A lone cysteine sits amid the helical site considered here, with asparagines and glutamates close around it. It belongs to the target, a DUF7273 domain-containing protein from Caudoviricetes, and the binder was a 123-residue nanobody.

Target sequence: MYSHHLIADQSDHDLRDDMARELMTVNELLKDEGRTMSALQARQAAQAVITGEISLDRGNEILCALENRLGG

Starting nanobody: EVQLLESGGGEVQPGGSLRLSCAASGFTVSRYAMSWYRQAPGKQREWVSTILRSGRTLYAESVKGRFTISRDNAKNTLYLQMSSLRAEDTAVYYCATMLFSPDDDGDPPEDYWGQGTLVTVKP

Predicted starting complex, target first:
Amino acid sequence: MYSHHLIADQSDHDLRDDMARELMTVNELLKDEGRTMSALQARQAAQAVITGEISLDRGNEILCALENRLGG
Amino acid sequence: EVQLLESGGGEVQPGGSLRLSCAASGFTVSRYAMSWYRQAPGKQREWVSTILRSGRTLYAESVKGRFTISRDNAKNTLYLQMSSLRAEDTAVYYCATMLFSPDDDGDPPEDYWGQGTLVTVKP
Repeated sequence: MYSHHLIADQSDHDLRDDMARELMTVNELLKDEGRTMSALQARQAAQAVITGEISLDRGNEILCALENRLGG
Repeated sequence: EVQLLESGGGEVQPGGSLRLSCAASGFTVSRYAMSWYRQAPGKQREWVSTILRSGRTLYAESVKGRFTISRDNAKNTLYLQMSSLRAEDTAVYYCATMLFSPDDDGDPPEDYWGQGTLVTVKP
């Protein structure tokens, strides 16, 4: 049986869109805080999630990590 | 020290409901994104749901409409309300978060996981 993180799951399209949007929100907030490396990671992750290059599990890990980097 | 402690697992019939709890200490749950994951026997751990700092929620497609993630800030506790349970929901459920040192852009986060709580949905 095939691994999810090598082949995009077409049934997850709406979730991938939602996750990418959250990552782009975090990208903007990180840029506002001057965290340019983390902001780049957020933008790259958003692109990878929407295209299926990374799994939803990996996308969630990146989203949570970067959101938790934001200050107050 | 950061600790996460899950509870609320048990056996349930198909179509039944359970509420899982994740009591947190060492940090404030409302200030961090938190997630539920599950691992069925012989399978890789999979993401189930996330609540973001804003309160926005995300759900894996397999649980959307059946599970609800929430938190109670006064009790410093994360919840997963599960309904319409199916045999494929049988797994050990974990709560998790990632915490950063606030001072260094680009440093890796530290993962924190609970011990897990078993949910068994009878065939």

All structures were predicted, and every verdict on binding was computed from them rather than measured. Residues are numbered sequentially along each chain, not by an antibody scheme. Every mutation was in the binder, whose three recognition loops are CDR1, CDR2 and CDR3, and each candidate was built on and compared with the best design so far.

## Candidate 1: positions 32 and 98

The variant with asparagine in place of Tyr32 and phenylalanine in place of Met98, modelled with the target, was seemingly a stronger binder. In CDR1, Asn32 rested against target Asn68 as the tyrosine had. In CDR3, Phe98 kept methionine's contacts with target Glu61, Ala65 and Asn68 and also reached the cysteine, Cys64. Covering that nonpolar side chain may have helped, though neither mutation was tested alone. Both were carried forward.

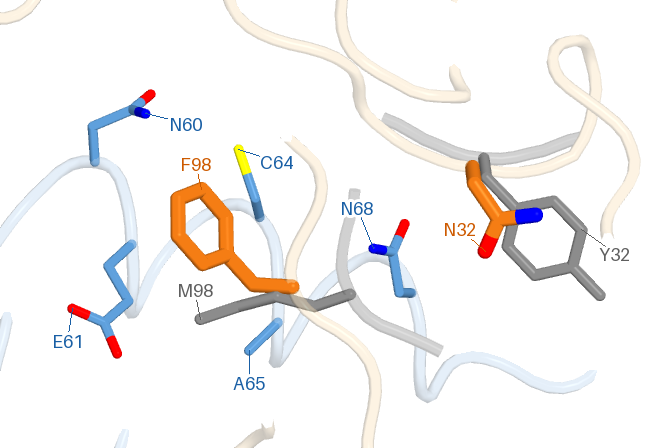
Asparagine in place of Tyr32 and phenylalanine in place of Met98 near target Cys64 and Asn68, with old side chains gray, new ones orange and target residues blue. Dashes in these pictures mark polar contacts in a single prediction; some don't hold up in repeat predictions, and the text doesn't count them.

## Candidate 2: positions 33 and 98

For the binder carrying lysine in place of Ala33 and histidine in place of Phe98, predicted association was strongly disfavored. Ala33 in CDR1 had sat against target Cys64, its backbone hydrogen-bonded to Asn68. The variant could not be placed reliably on the target. A long, charged lysine may not fit that spot, but the histidine could also have contributed. Neither was kept.

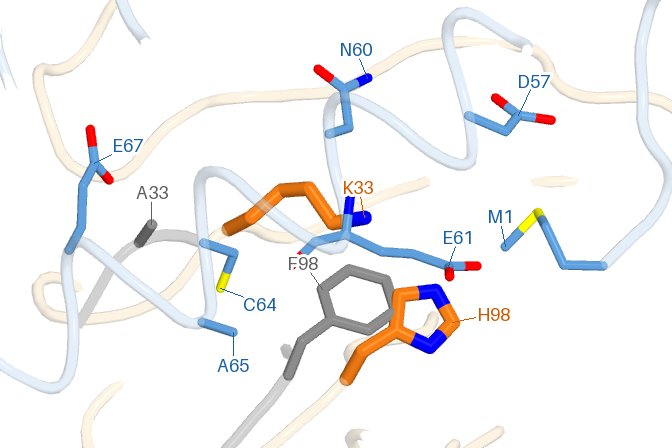
Lysine in place of Ala33 and histidine in place of Phe98, with target Asn60, Glu61 and Cys64.

## Candidate 3: positions 50 and 105

With valine in place of Thr50 and glutamine in place of Asp105, the nanobody was predicted to bind about the same. Thr50 in CDR2 had hydrogen-bonded to target Asn60, which valine, lacking a hydroxyl, only grazed. In CDR3, neutral Gln105 gave up a salt bridge to target Arg69. Binder Leu58 gained contact with target Met19, perhaps offsetting these losses. The pair was not retained.

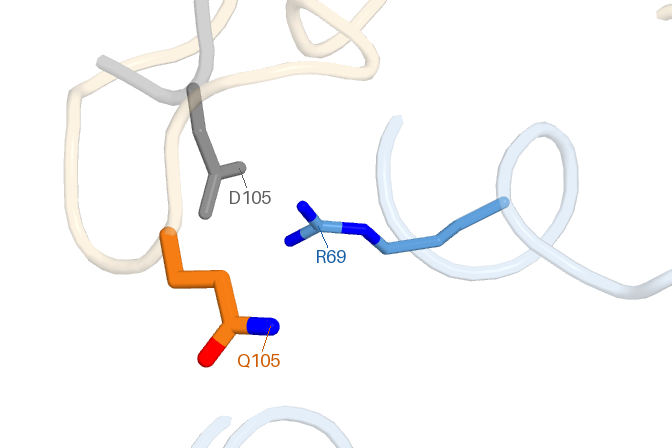
Glutamine in place of Asp105 and target Arg69, with the old binder laid onto the new pose.

## Candidate 4: positions 52, 97 and 109

The modelled variant with tyrosine in place of Leu52, leucine in place of Thr97 and tryptophan in place of Pro109 appeared a far weaker binder. Tyr52 in CDR2 still met target Leu63 and Glu67 but lost Glu22, while Leu97 in CDR3 could not reproduce threonine's hydrogen bond to target Asn68. Trp109 spread beyond proline's contact with target Ala65 onto Arg58, Glu61 and Ile62, yet that wider footprint did not rescue the combination. All three were dropped.

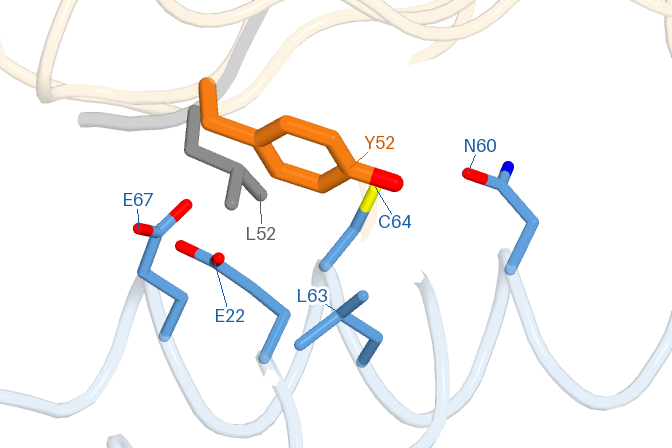
Tyrosine in place of Leu52, with target Glu22, Leu63 and Glu67.

## Candidate 5: position 111

For the binder carrying arginine in place of Asp111, computed association was favored over the best design so far. This CDR3 aspartate had held its negative charge close to target Glu61. Arginine instead lay against the glutamate and formed a salt bridge. Replacing repulsion with attraction probably explained the gain, even though the new positive charge was near target Arg58. Arg111 was carried forward.

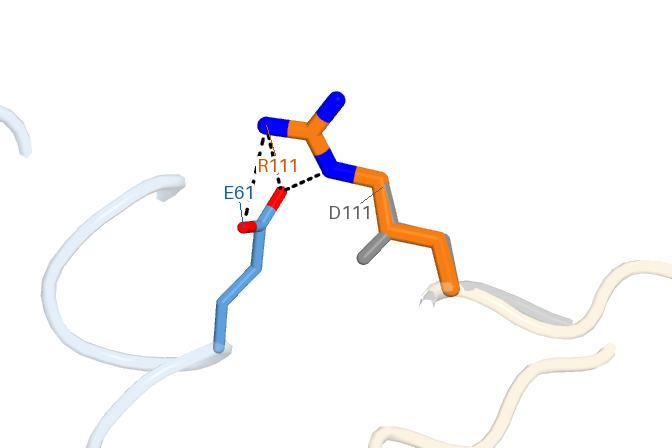
Arginine in place of Asp111, beside target Glu61.

## Candidate 6: position 58

With asparagine in place of Leu58, the nanobody was expected to bind far worse. The CDR2 leucine had leaned on target Asp18 and Glu22, whereas asparagine found no lasting partner. Even acidic residues offer carbon atoms for packing, so a polar amide of similar size was probably a poor substitute for a hydrophobic group here. Leucine stayed.

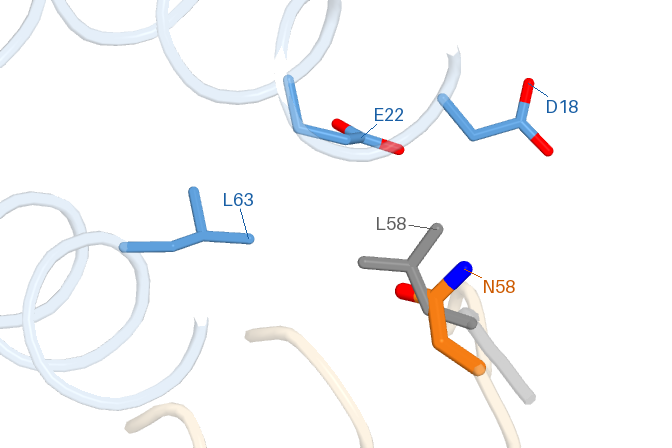
Asparagine in place of Leu58, with target Asp18, Glu22 and Leu63.

## Candidate 7: positions 100 and 111

The variant with arginine in place of Phe100 and lysine in place of Arg111 was, as modelled, a weaker binder. Phe100 in CDR3 had covered target Ala65, Leu66 and Arg69. Arginine held none of them, perhaps because its charge suited neither the nonpolar pair nor another arginine. Lys111 preserved the salt bridge to target Glu61 but not the packing against it. Either loss could have mattered, and both mutations were discarded.

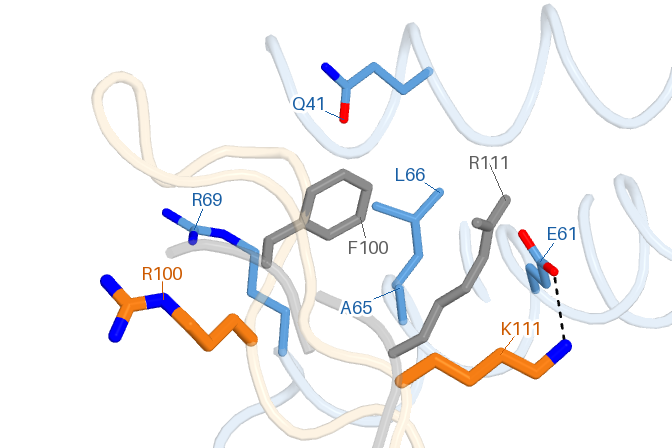
Arginine in place of Phe100 and lysine in place of Arg111, with target Glu61, Leu66 and Arg69.

## Candidate 8: positions 31, 58 and 102

For the binder carrying lysine in place of Arg31, phenylalanine in place of Leu58 and serine in place of Pro102, predicted association was favored. Phe58 kept leucine's contacts with target Asp18 and Glu22 and extended onto hydrophobic Leu15, Met19 and Leu63. In CDR3, Ser102 made a backbone hydrogen bond to target Arg69, where proline had had no regular partner. In CDR1, Lys31 lost arginine's bond to the backbone of target Gly72 and merely brushed Asn68.

The ring's reach across a nonpolar patch was an attractive explanation, although its contribution was not isolated. All three mutations were carried forward.

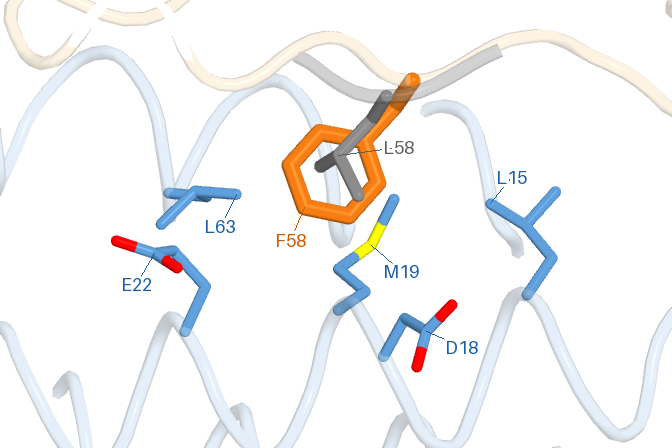
Phenylalanine in place of Leu58, with target Leu15, Asp18, Met19, Glu22 and Leu63.

## Candidate 9: positions 100 and 111

With histidine in place of Phe100 and tyrosine in place of Arg111, predicted binding was essentially unchanged. His100 lost target Leu66 but stayed against Ala65 and Arg69, hydrogen-bonding to the latter. Tyr111 exchanged the salt bridge for hydrogen bonds to target Arg58 and Glu61. This suggested that position 111 did not require a positive charge, and that removing the aspartate had supplied part of the earlier gain. Neither mutation was adopted.

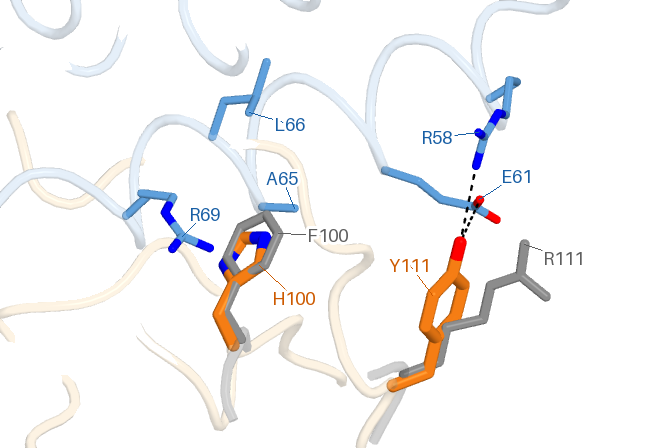
Histidine in place of Phe100 and tyrosine in place of Arg111, with target Arg58, Glu61 and Arg69.

## Candidate 10: positions 56 and 100

The modelled variant with serine in place of Arg56 and tyrosine in place of Phe100 seemed no different as a binder. Arg56 in CDR2 had formed salt bridges with target Asp18 and Glu22, while serine managed a hydrogen bond to Glu22. Tyr100 traded target Leu66 for Asn68 and bonded to the backbone of Ala65. Gains and losses may have balanced, and the best design so far stood.

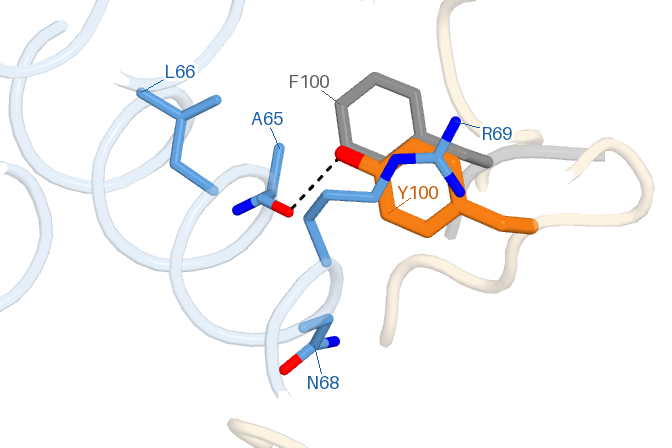
Tyrosine in place of Phe100, with target Ala65, Leu66, Asn68 and Arg69.

## Candidate 11: positions 100 and 103

For the binder carrying tyrosine in place of both Phe100 and Asp103, computed association was on par with the best design so far. This time Tyr100 covered the same target residues as phenylalanine. Nearby in CDR3, Tyr103 replaced a salt bridge to target Arg35 with a backbone hydrogen bond. Binder Asp105 picked up salt bridges to target Arg35 and Arg69, possibly standing in for the missing acid. Neither tyrosine was kept.

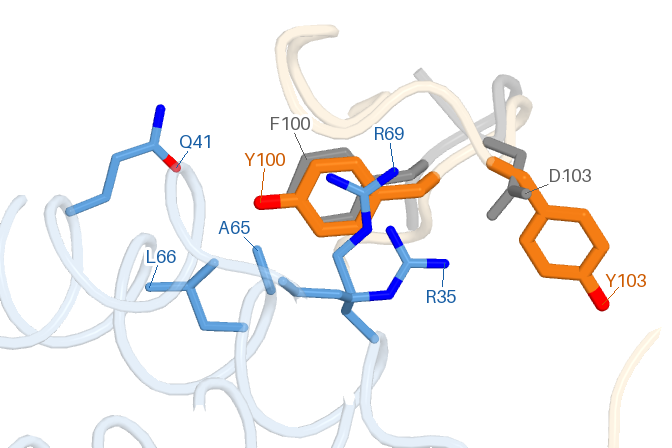
Tyrosine in place of Phe100 and Asp103, with target Arg35, Leu66 and Arg69.

## Candidate 12: positions 33, 56 and 102

With leucine in place of Ala33, phenylalanine in place of Arg56 and isoleucine in place of Ser102, the nanobody was predicted to bind far worse. The original residues had engaged target Cys64 and Asn68, Asp18 and Glu22, and Arg69, respectively. No trustworthy arrangement of the new complex emerged. Enlarging position 33 had again coincided with that result, suggesting crowding, though removing the charge of Arg56 was another possible cause. The set was rejected.

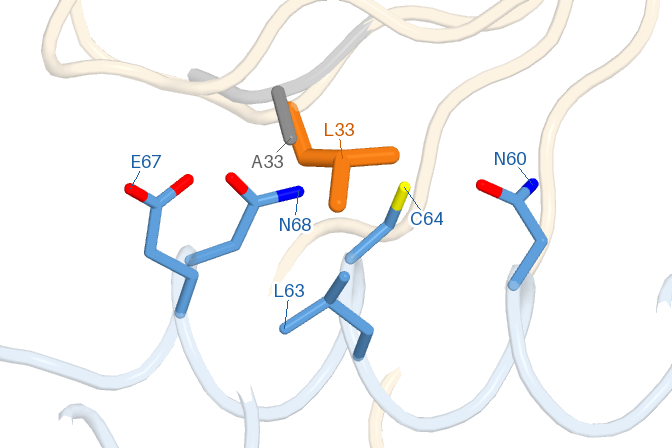
Leucine in place of Ala33 near target Cys64 and Asn68, with the variant laid onto the earlier design's pose.

## Candidate 13: positions 33 and 98

The variant with glycine in place of Ala33 and tyrosine in place of Phe98, modelled in the complex, looked comparable as a binder. Gly33 lost contact with target Cys64 but kept the bond to Asn68, which required only backbone atoms. Tyr98 reproduced phenylalanine's contacts, and binder Leu52 now reached target Cys64. Shrinking position 33 thus seemed easier to accommodate than enlarging it. Neither mutation went forward.

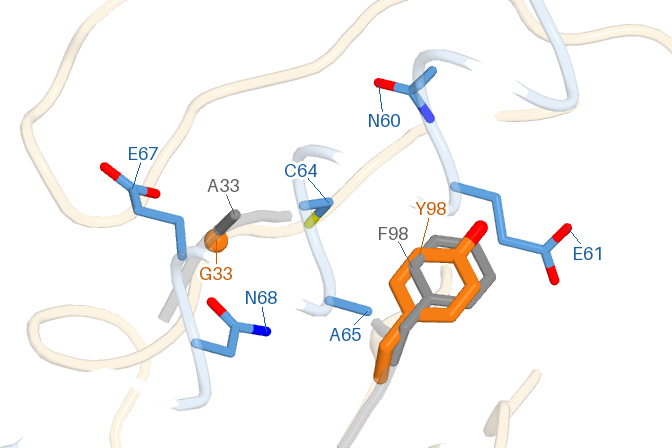
Glycine in place of Ala33 and tyrosine in place of Phe98, with target Cys64, Ala65 and Asn68.

## Candidate 14: position 54

For the binder carrying asparagine in place of Ser54, predicted association roughly matched the best design so far. This CDR2 position kept its backbone hydrogen bond to target Glu67, and the amide added one to target Glu22. Such a bond can merely replace one made with water, which may explain the lack of benefit. Serine stayed.

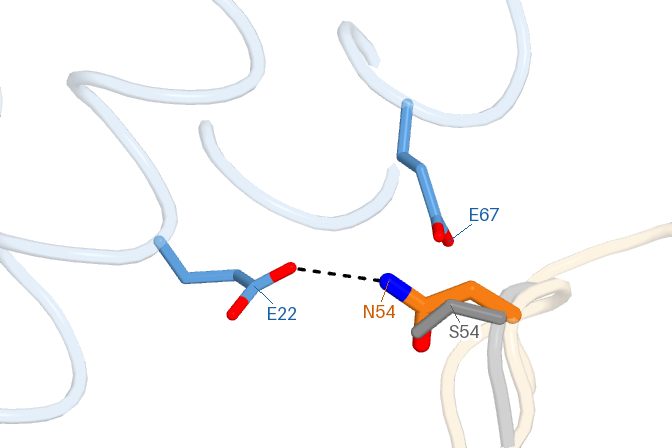
Asparagine in place of Ser54, with target Glu22 and Glu67.

## Candidate 15: positions 53 and 58

With tyrosine in place of Arg53 and isoleucine in place of Phe58, computed binding was much poorer. Arg53 in CDR2 had lain against target Glu67 and hydrogen-bonded to the backbones of Glu67 and Leu70. Tyrosine retained only the bond from its own backbone to Glu67. Ile58 lost the whole patch that the ring had covered, and the nanobody shifted on the target. Hydrophobicity alone may not suffice at position 58, but the two effects could not be separated. Both mutations were dropped.

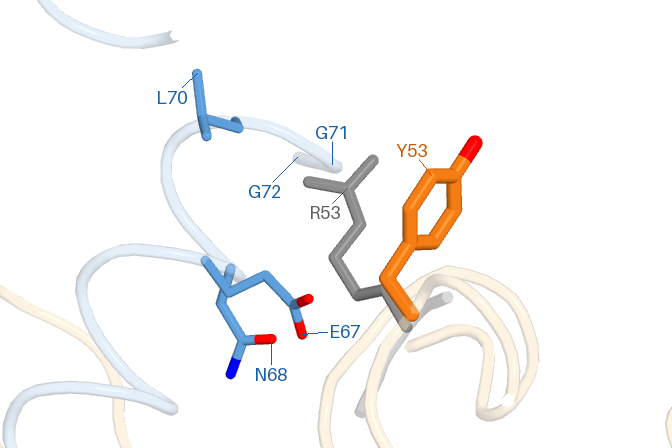
Tyrosine in place of Arg53, with target Glu67, Leu70 and Gly71.

## Candidate 16: positions 35, 56 and 103

The modelled variant with leucine in place of Ser35, lysine in place of Arg56 and tryptophan in place of Asp103 was seemingly a far weaker binder. Ser35 in CDR1 had hydrogen-bonded to target Asn60. Now the nanobody moved, Leu35 met target Leu29, and the binder's framework residues Tyr37 and Trp47 also lost their bonds to Asn60. Neither Lys56 nor Trp103 preserved the earlier salt bridges. Leucine may have disrupted a snug polar cluster, though it was not tested alone. None was retained.

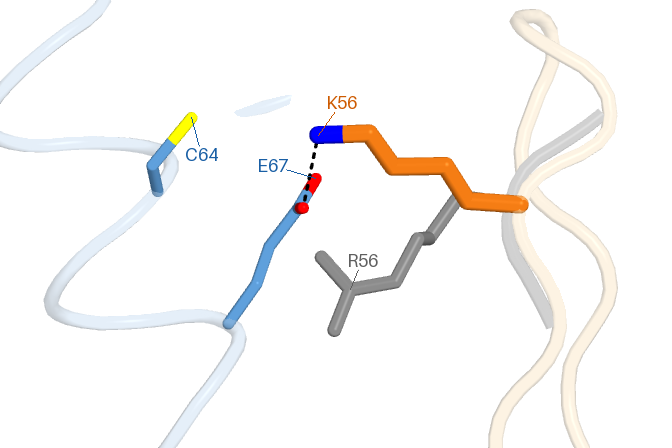
Lysine in place of Arg56 and target Cys64 and Glu67, with the old binder laid onto the new pose.

## Candidate 17: positions 98 and 106

For the binder carrying leucine in place of both Phe98 and Gly106, expected association was about level with the best design so far. Leu98 still covered target Glu61, Cys64 and Ala65, suggesting that a ring was optional. In CDR3, Leu106 settled against target Met37, which glycine had only skimmed. Meanwhile, binder Ser35 and Thr97 lost their hydrogen bonds to the target, perhaps cancelling any gain. Neither leucine was kept.

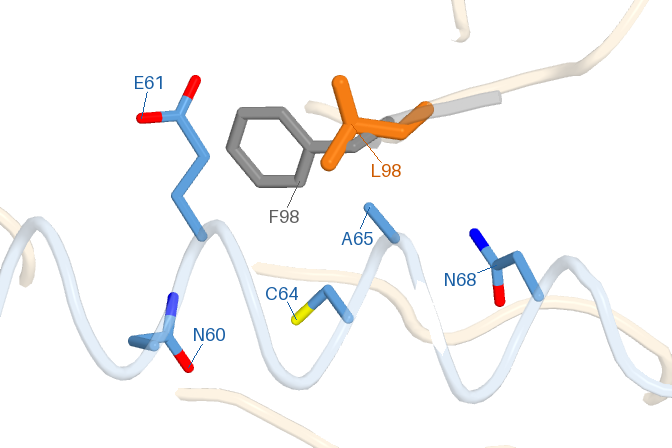
Leucine in place of Phe98, with target Glu61, Cys64 and Ala65.

## Candidate 18: positions 35, 99 and 109

With threonine in place of Ser35, tyrosine in place of Leu99 and leucine in place of Pro109, the nanobody was predicted to bind much as before. Threonine, also small and bearing a hydroxyl, preserved the bond to target Asn60. In CDR3, Tyr99 rested on target Asn68 as leucine had. Leu109 met target Glu61 instead of Ala65, while binder Arg111 ceased packing against that glutamate. These apparently even exchanges were not adopted.

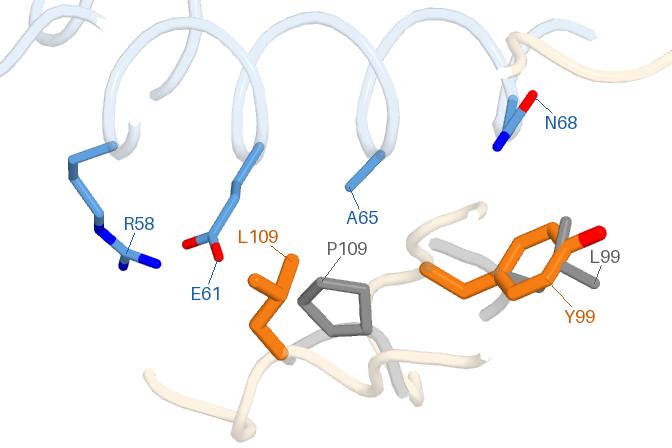
Tyrosine in place of Leu99 and leucine in place of Pro109, with target Glu61, Ala65 and Asn68.

## The resulting design

Candidate 8 was the best overall, with predicted binding far better than that of the starting nanobody. Its accumulated mutations gave it Lys31, Asn32, Phe58, Phe98, Ser102 and Arg111.

Final sequence: EVQLLESGGGEVQPGGSLRLSCAASGFTVSKNAMSWYRQAPGKQREWVSTILRSGRTFYAESVKGRFTISRDNAKNTLYLQMSSLRAEDTAVYYCATFLFSSDDDGDPPERYWGQGTLVTVKP

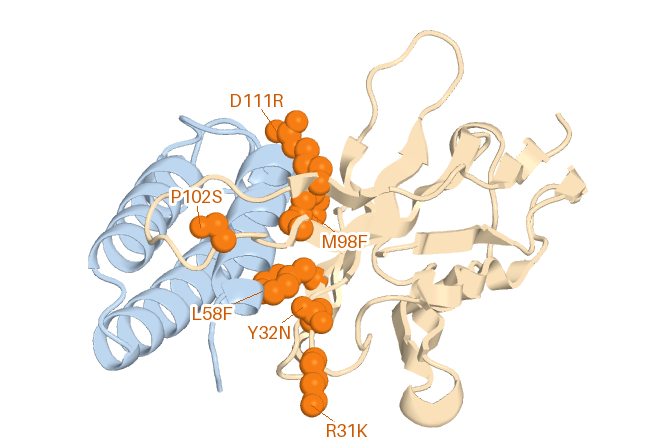
The whole final complex, with the target pale blue, the binder pale orange and side chains that differ from the start as orange spheres.

## What this target wants

Around target Cys64, the predictions favored a small residue at binder position 33 and a substantial hydrophobic one at 98, where phenylalanine, tyrosine and leucine all served. They favored phenylalanine at binder position 58, across target Leu15, Met19 and Leu63, and accepted several rings at binder position 100, against target Ala65 and Arg69.

Among polar contacts, the favored models had arginine or tyrosine at binder position 111 facing target Glu61, and a small hydroxyl side chain at 35 joining framework Tyr37 and Trp47 around target Asn60. They also retained binder Leu52 and Arg53 beside target Glu67, and Thr97 beside target Asn68.

The clearest things to avoid, according to predictions for single mutations, were asparagine at binder position 58 and aspartate at 111. Bulk at 33 or 35, arginine at 100, isoleucine at 58 and tyrosine at 52 or 53 were also suspect, although each was tried only alongside other mutations.